The target is a t-SNARE coiled-coil homology domain-containing protein from Proteiniborus.

Target sequence, possibly a single domain of the protein: MEDNRTIQEIINQLNMIEKEHQHILEHVNSIDLLMTDDNNGRVKDVDIGRKLDTLKQKIEDVVETSNEITSILNQQM

Starting nanobody (VHH), numbered sequentially along the chain: QVQLVESGGGLVQAGGSLRLSCAASGITLRNYYTGWYRQAPGKERELVAGIRSGDGSTYYADSVKGRFTISRDNAKNTVYLQMNSLKPEDTAVYYCAAGVARGAPPSYWGQGTQVTVSS

Predicted starting complex, target first:
Amino acid sequence: MEDNRTIQEIINQLNMIEKEHQHILEHVNSIDLLMTDDNNGRVKDVDIGRKLDTLKQKIEDVVETSNEITSILNQQM
Amino acid sequence: QVQLVESGGGLVQAGGSLRLSCAASGITLRNYYTGWYRQAPGKERELVAGIRSGDGSTYYADSVKGRFTISRDNAKNTVYLQMNSLKPEDTAVYYCAAGVARGAPPSYWGQGTQVTVSS
């Protein structure tokens, strides 16, 4: 097992991954707002909207996995 | 400016029901992981129920499974917590919160609504 100082640095890096994904989510939200401005109510927004929803889910999955790793490492300290 | 406003709390007899609402402005709740947290006096705040962005997959703490239901109305930008079969141990301040994912600290918090369940 790694010593506590190494474990803490890994957790620090995981926390940075989480913070960066918070910023990525804000970009996705900005795109979503631009897509909700009615540009003539065109249907093609439905397909892009589905892809944006998938992108949000992938962001959530990355952060959830990162937090699972942090939880395991905290049990080892 | 982001604002989350909880309502629907109050005093209820054990075995009763309450429905909490969280109306949001400044963000679109379906784009966030949204959750209900509760904090009883002297205890840490805990996630009780949550709903994912997009597909709306739900999470429940074991202590409330089968009794509480989270739902989201995207047209009203509102998330709800239906609480059935309430017990005295459900007594707490309930907070609505939104963030990037379950397990990460939420970015936005409401002010909280008190739920008190009497014997």

All structures and outcomes here are computed predictions, and none has been checked by experiment.

## Variant 1: R52->H

In the presence of R52->H, predicted binding to the target is diminished. In the parent, here the starting nanobody, R52 of CDR2 forms salt bridges with target E60 and D61 and hydrogen-bonds to the backbone of Q57. The histidine variant cannot be placed reliably, but a shorter, mostly neutral side chain is probably a poor substitute beside these acids. The parent stays.

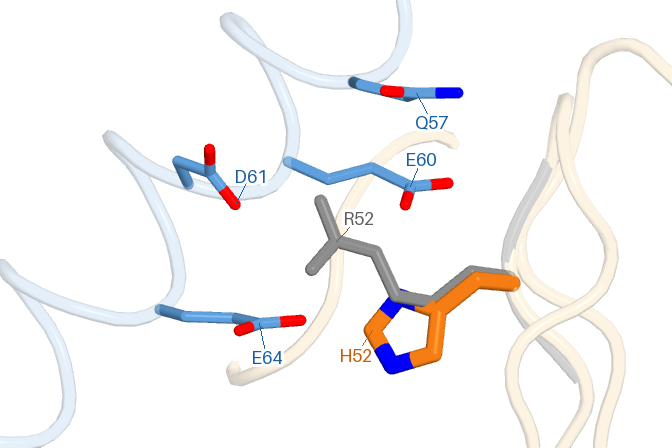
R52->H overlaid on the parent's pose, with the old side chain gray, the new one orange and target Q57, E60, D61 and E64 blue. Only one of the repeated predictions is pictured each time, with dashes for its possible hydrogen bonds; the discussion ignores those that don't recur across predictions.

## Variant 2: R30->P

What R30->P does to modelled binding is leave it about as it is. R30, in CDR1, pairs with target D32 and D53 but also lies near the like charge of K56. Proline makes no lasting contact, and its neighbours lose contacts with target N29 and L25, while binder R102 gains a salt bridge to E64. That gain and the relief of repulsion may offset the losses. The swap is not kept.

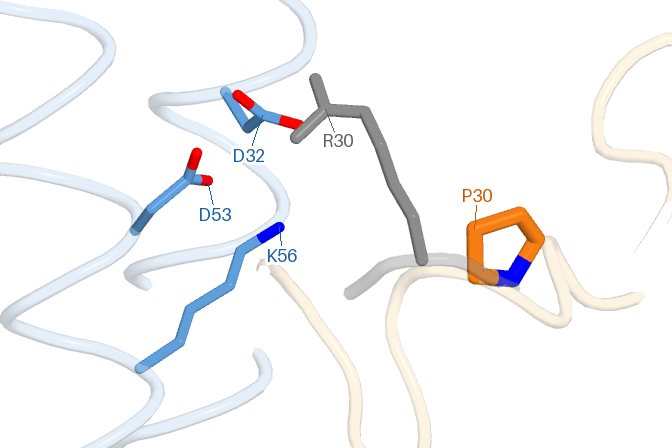
R30->P beside target D32, D53 and K56.

## Variant 3: S53->D

Put simply, S53->D is predicted to make this binder stick less tightly. S53 of CDR2 hydrogen-bonds to target E60 through both backbone and side chain. The variant's pose is uncertain, but aspartate would put a negative charge beside that glutamate, so repulsion is a likely cause. Serine stays.

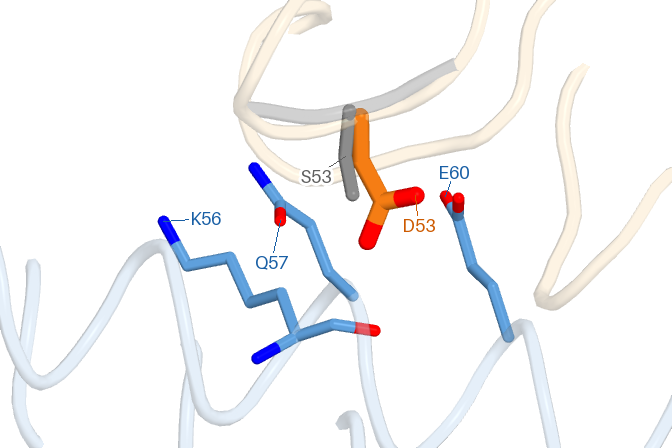
S53->D overlaid on the parent's pose, near target K56, Q57 and E60.

## Variant 4: G103->H

With G103->H present, computed binding appears essentially unaffected. G103, in CDR3, offers a backbone hydrogen bond to target N67. Histidine preserves it and adds packing and hydrogen bonds to target E64, which binder A101 and R102 now also touch. However, binder R30 loses its salt bridge to D32, and S53 its backbone bond to E60. The changes may cancel, and the parent stands.

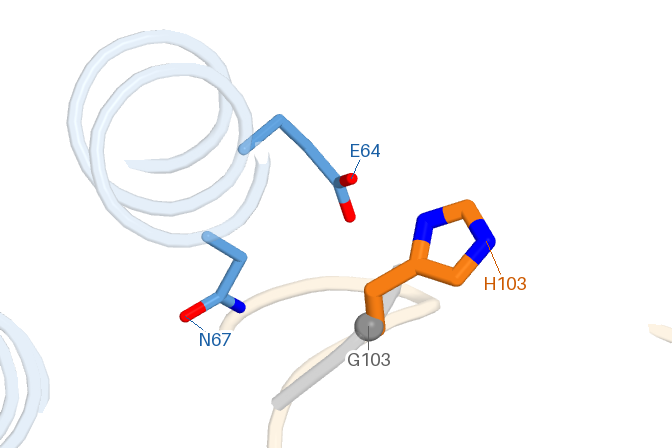
G103->H with target E64 and N67.

## Variant 5: R30->K

What R30->K does to predicted binding is leave it roughly unchanged. Lysine retains the charge that arginine presents to target D32 and D53, but its placement is too uncertain to tell whether the salt bridges survive. Together with the proline result, this suggests that arginine is dispensable here. The swap is not adopted.

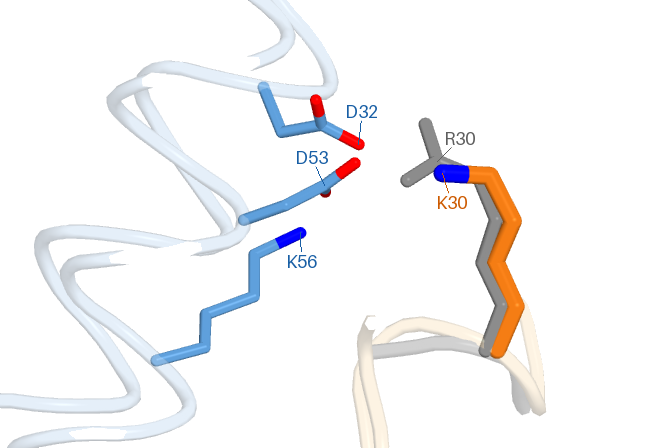
R30->K near target D32, D53 and K56.

## Variant 6: N31->S

In short, with N31->S the binder is expected to stick much as before. N31 of CDR1 rests against target N29 and K56 and hydrogen-bonds to both, as well as to D32. The smaller serine does all of this except bond to N29, which may be why little changes. The parent is retained.

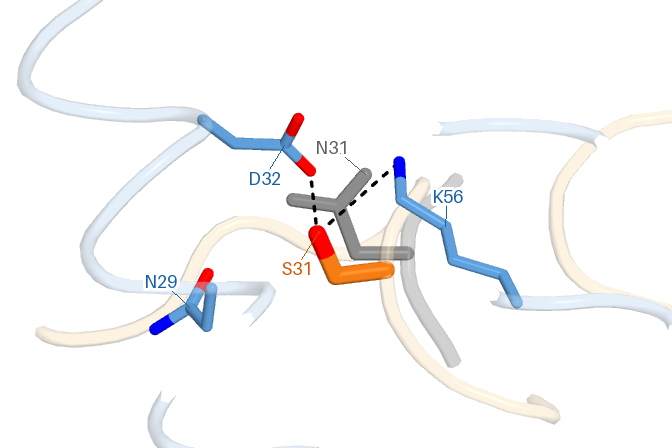
N31->S among target N29, D32 and K56.

## Variant 7: G54->Y/V100->I

In the presence of G54->Y/V100->I, modelled binding appears diminished. G54 in CDR2 only grazes target D53 and Q57, whereas V100 in CDR3 nestles against Q22, L25 and V63. Both swaps add bulk and could crowd the interface, but no dependable pose emerges and neither can be blamed alone. Both are dropped.

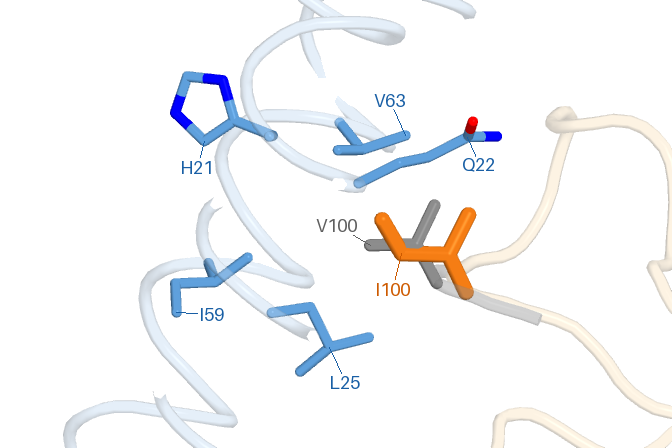
V100->I with target H21, Q22, L25, I59 and V63.

## Variant 8: G103->T

What G103->T does to predicted binding is strengthen it. Where glycine has only its backbone bond to target N67, threonine packs against E64 and N67 and hydrogen-bonds to each through backbone and side chain. Changes elsewhere resemble those seen with histidine, losses included, although binder R52 now also leans on target Q57.

The comparison is instructive: histidine engages E64 too, without a net gain. Threonine's advantage may therefore come from its compact, hydroxyl-bearing side chain also meeting N67. This variant becomes the parent.

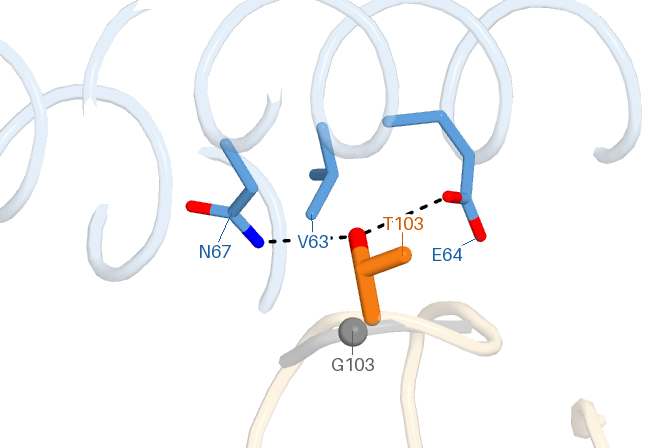
G103->T beside target V63, E64 and N67.

## Variant 9: G54->R

Put simply, G54->R loosens the binder's predicted hold. Glycine scarcely reaches target D53 and Q57, and the arginine variant has no trustworthy pose, so contacts do not explain the loss. Positive charge near an acidic surface is evidently not enough in this parent, which stays unchanged.

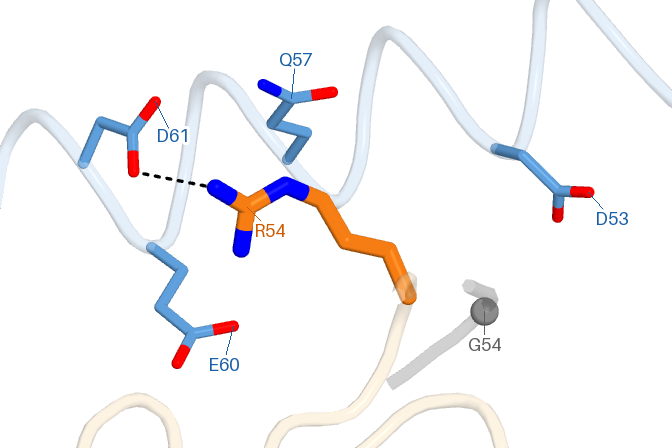
G54->R near target D53, Q57, E60 and D61.

## Variant 10: P105->T/S107->A

In the presence of P105->T/S107->A, computed binding appears enhanced. Both original CDR3 residues merely brush the target. T105 now makes a backbone hydrogen bond to target E18, plausibly because replacing proline frees a backbone NH and relaxes the loop. A107 sets its methyl group against target Q22. Binder V100 also gains a backbone bond to Q22, while R52 loses its bond to the backbone of Q57. The credit cannot be divided, and both swaps enter the new parent.

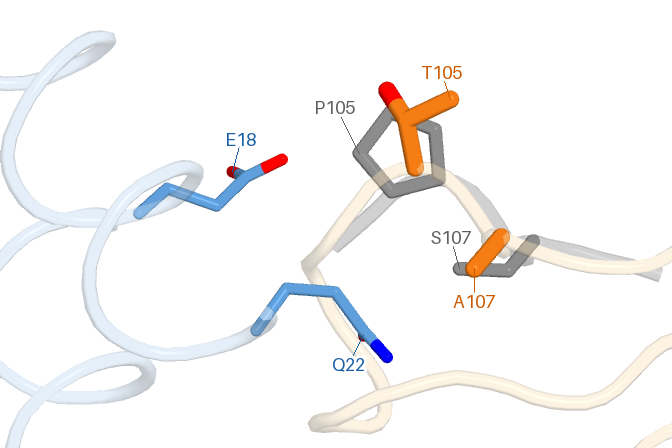
P105->T/S107->A with target E18 and Q22.

## Variant 11: G26->R/N31->L/Y32->W/G54->R

What G26->R/N31->L/Y32->W/G54->R does to modelled binding is strengthen it. In CDR1, position 26 goes from no steady contact to just skimming target N29 and L33. L31 exchanges asparagine's packing against target N29 for V28 and D32, and bonds to K56 through its backbone. Leucine plausibly suits the nonpolar V28. W32, like tyrosine, covers target L25 and E26 and hydrogen-bonds to N29, though it no longer packs there. Nearby, binder T28 gains hydrogen bonds to N29 and D32.

In CDR2, R54 lies along target Q57, which glycine hardly reaches, and forms a salt bridge with D61, while binder R52 shifts from D61 to E64. Binder V100 gives up its contact with L25 and its backbone bond to Q22.

Recall that G54->R alone is unfavourable in an earlier parent. Its effect may depend on context, or the other swaps may outweigh its cost. The whole set is carried forward.

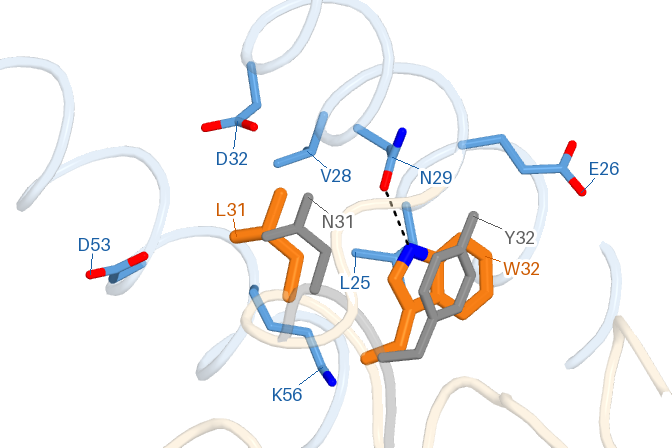
N31->L/Y32->W with target L25, E26, V28, N29, D32, D53 and K56.

## Variant 12: A101->L/A104->R

In plain terms, A101->L/A104->R is predicted to make the binder stick far less tightly. In CDR3, A101 sits at the edge of contact with target E60, V63 and E64, and A104 rests on E18. Larger side chains may not fit, even where arginine could complement a glutamate, but without a reliable pose or separate swaps the cause remains open. Both alanines stay.

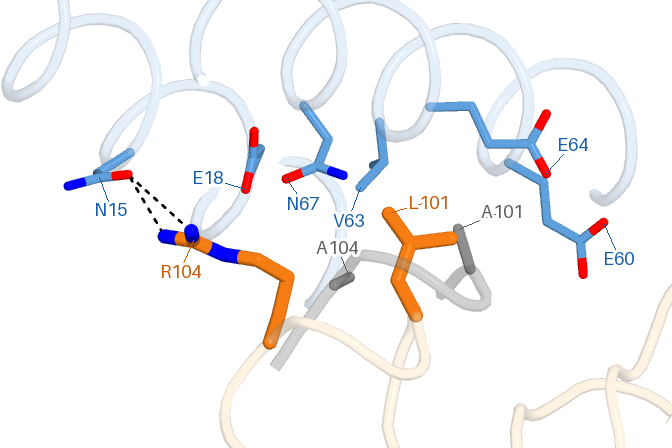
A101->L/A104->R with target N15, E18, E60, V63, E64 and N67.

## Variant 13: G99->P

With G99->P present, predicted binding is greatly diminished. G99 makes only glancing contact with target L25 and K56, and the variant cannot be positioned with confidence. Proline restricts the backbone far more than glycine, so it may distort CDR3 and displace the neighbouring V100. The swap is discarded.

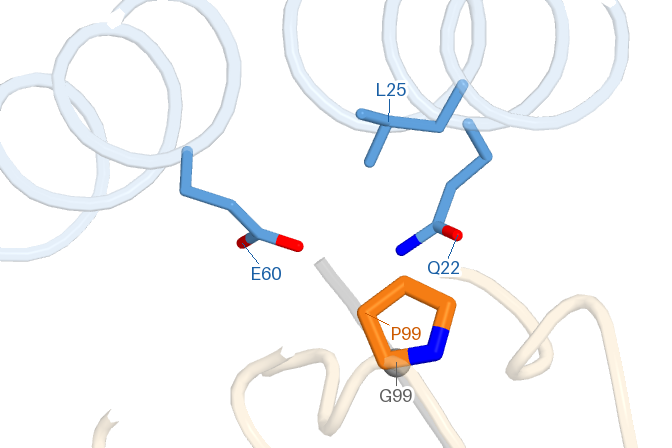
G99->P near target Q22, L25 and E60.

## Variant 14: A107->L

What A107->L does to computed binding is weaken it sharply. Leucine maintains alanine's packing against target Q22 and extends to E26, while binder R26 and W32 gain contacts with N29, and R54 with E60. These additions do not explain the drop, a reminder that more contact need not mean a better design. The parent keeps A107.

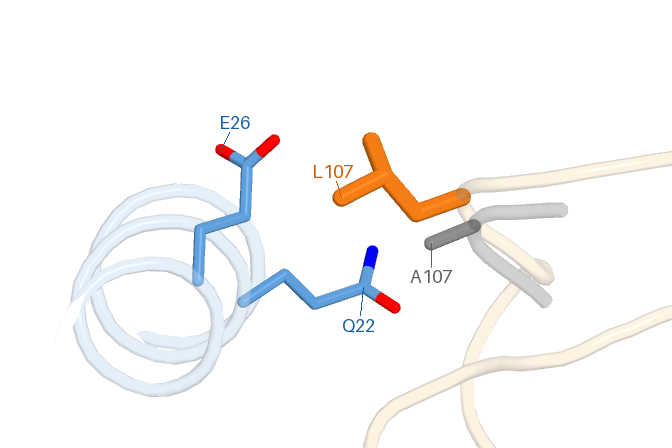
A107->L beside target Q22 and E26.

## Variant 15: T34->P

Put simply, T34->P is expected to make this binder stick more tightly. Neither residue at this CDR1 position has a stable contact with the target. The gains lie elsewhere: binder W32 adds packing against Q22 and a backbone hydrogen bond to K56, and binder R54 adds a salt bridge to E60. Proline may act indirectly by holding the loop in a useful shape. This variant becomes the parent.

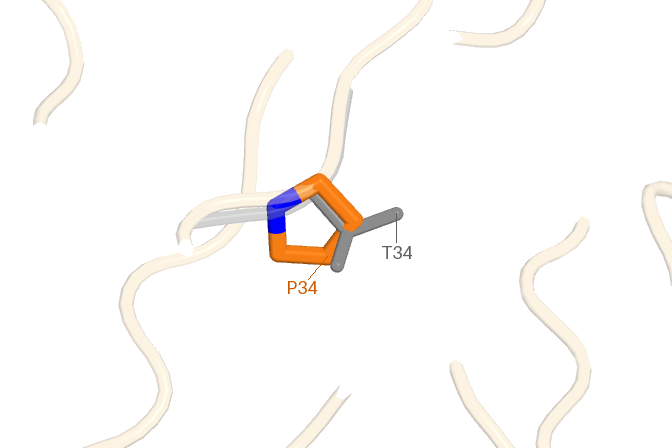
T34->P, with no target residue close enough to be drawn.

## Variant 16: A107->K

In the presence of A107->K, modelled binding appears diminished. Lysine still touches target Q22 and adds a backbone hydrogen bond to it, plus a salt bridge with E26. Again the contacts do not account for the loss, although both lysine and leucine point to a preference for a small residue. Alanine stays.

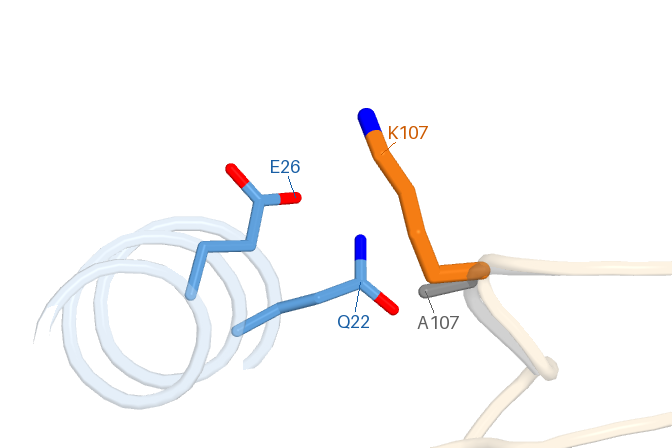
A107->K beside target Q22 and E26.

## What the target wants

The best design is variant 15, predicted to bind far better than the starting nanobody. It carries G26->R/N31->L/Y32->W/T34->P/G54->R/G103->T/P105->T/S107->A.

Its sequence: QVQLVESGGGLVQAGGSLRLSCAASRITLRLWYPGWYRQAPGKERELVAGIRSRDGSTYYADSVKGRFTISRDNAKNTVYLQMNSLKPEDTAVYYCAAGVARTATPAYWGQGTQVTVSS

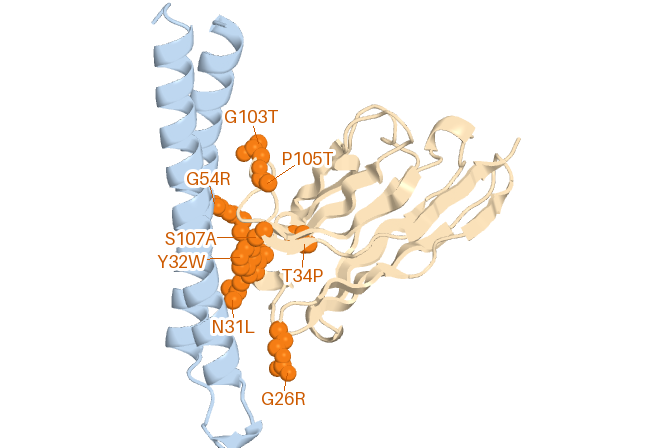
The whole final complex, with the target pale blue, the binder pale orange and side chains that differ from the start as orange spheres.

In this confidently modelled interface, all three loops meet a helical, largely acidic surface. In CDR2, the predictions favor arginine at 52, facing target E60 and E64. R54 joins it against E60 and D61, but is supported only in combination with other swaps.

Around the target's nonpolar residues, the favored design offers hydrophobic side chains: W32 over L25, and V100 against L25, I59 and V63. Binder T28, R30 and L31 gather at target D32, though position 30 tolerates change in the starting design, and P34 appears to help indirectly.

Along the rest of CDR3, the predictions favor compact residues: threonine at 103 for target N67, A101 against E64, A104 and the backbone of T105 at E18, and A107 against Q22. Just beyond them, binder Y108 hydrogen-bonds to E26. The predictions disfavor histidine at 52, aspartate at 53, proline at 99, long side chains at 107, and the paired enlargements G54->Y/V100->I and A101->L/A104->R.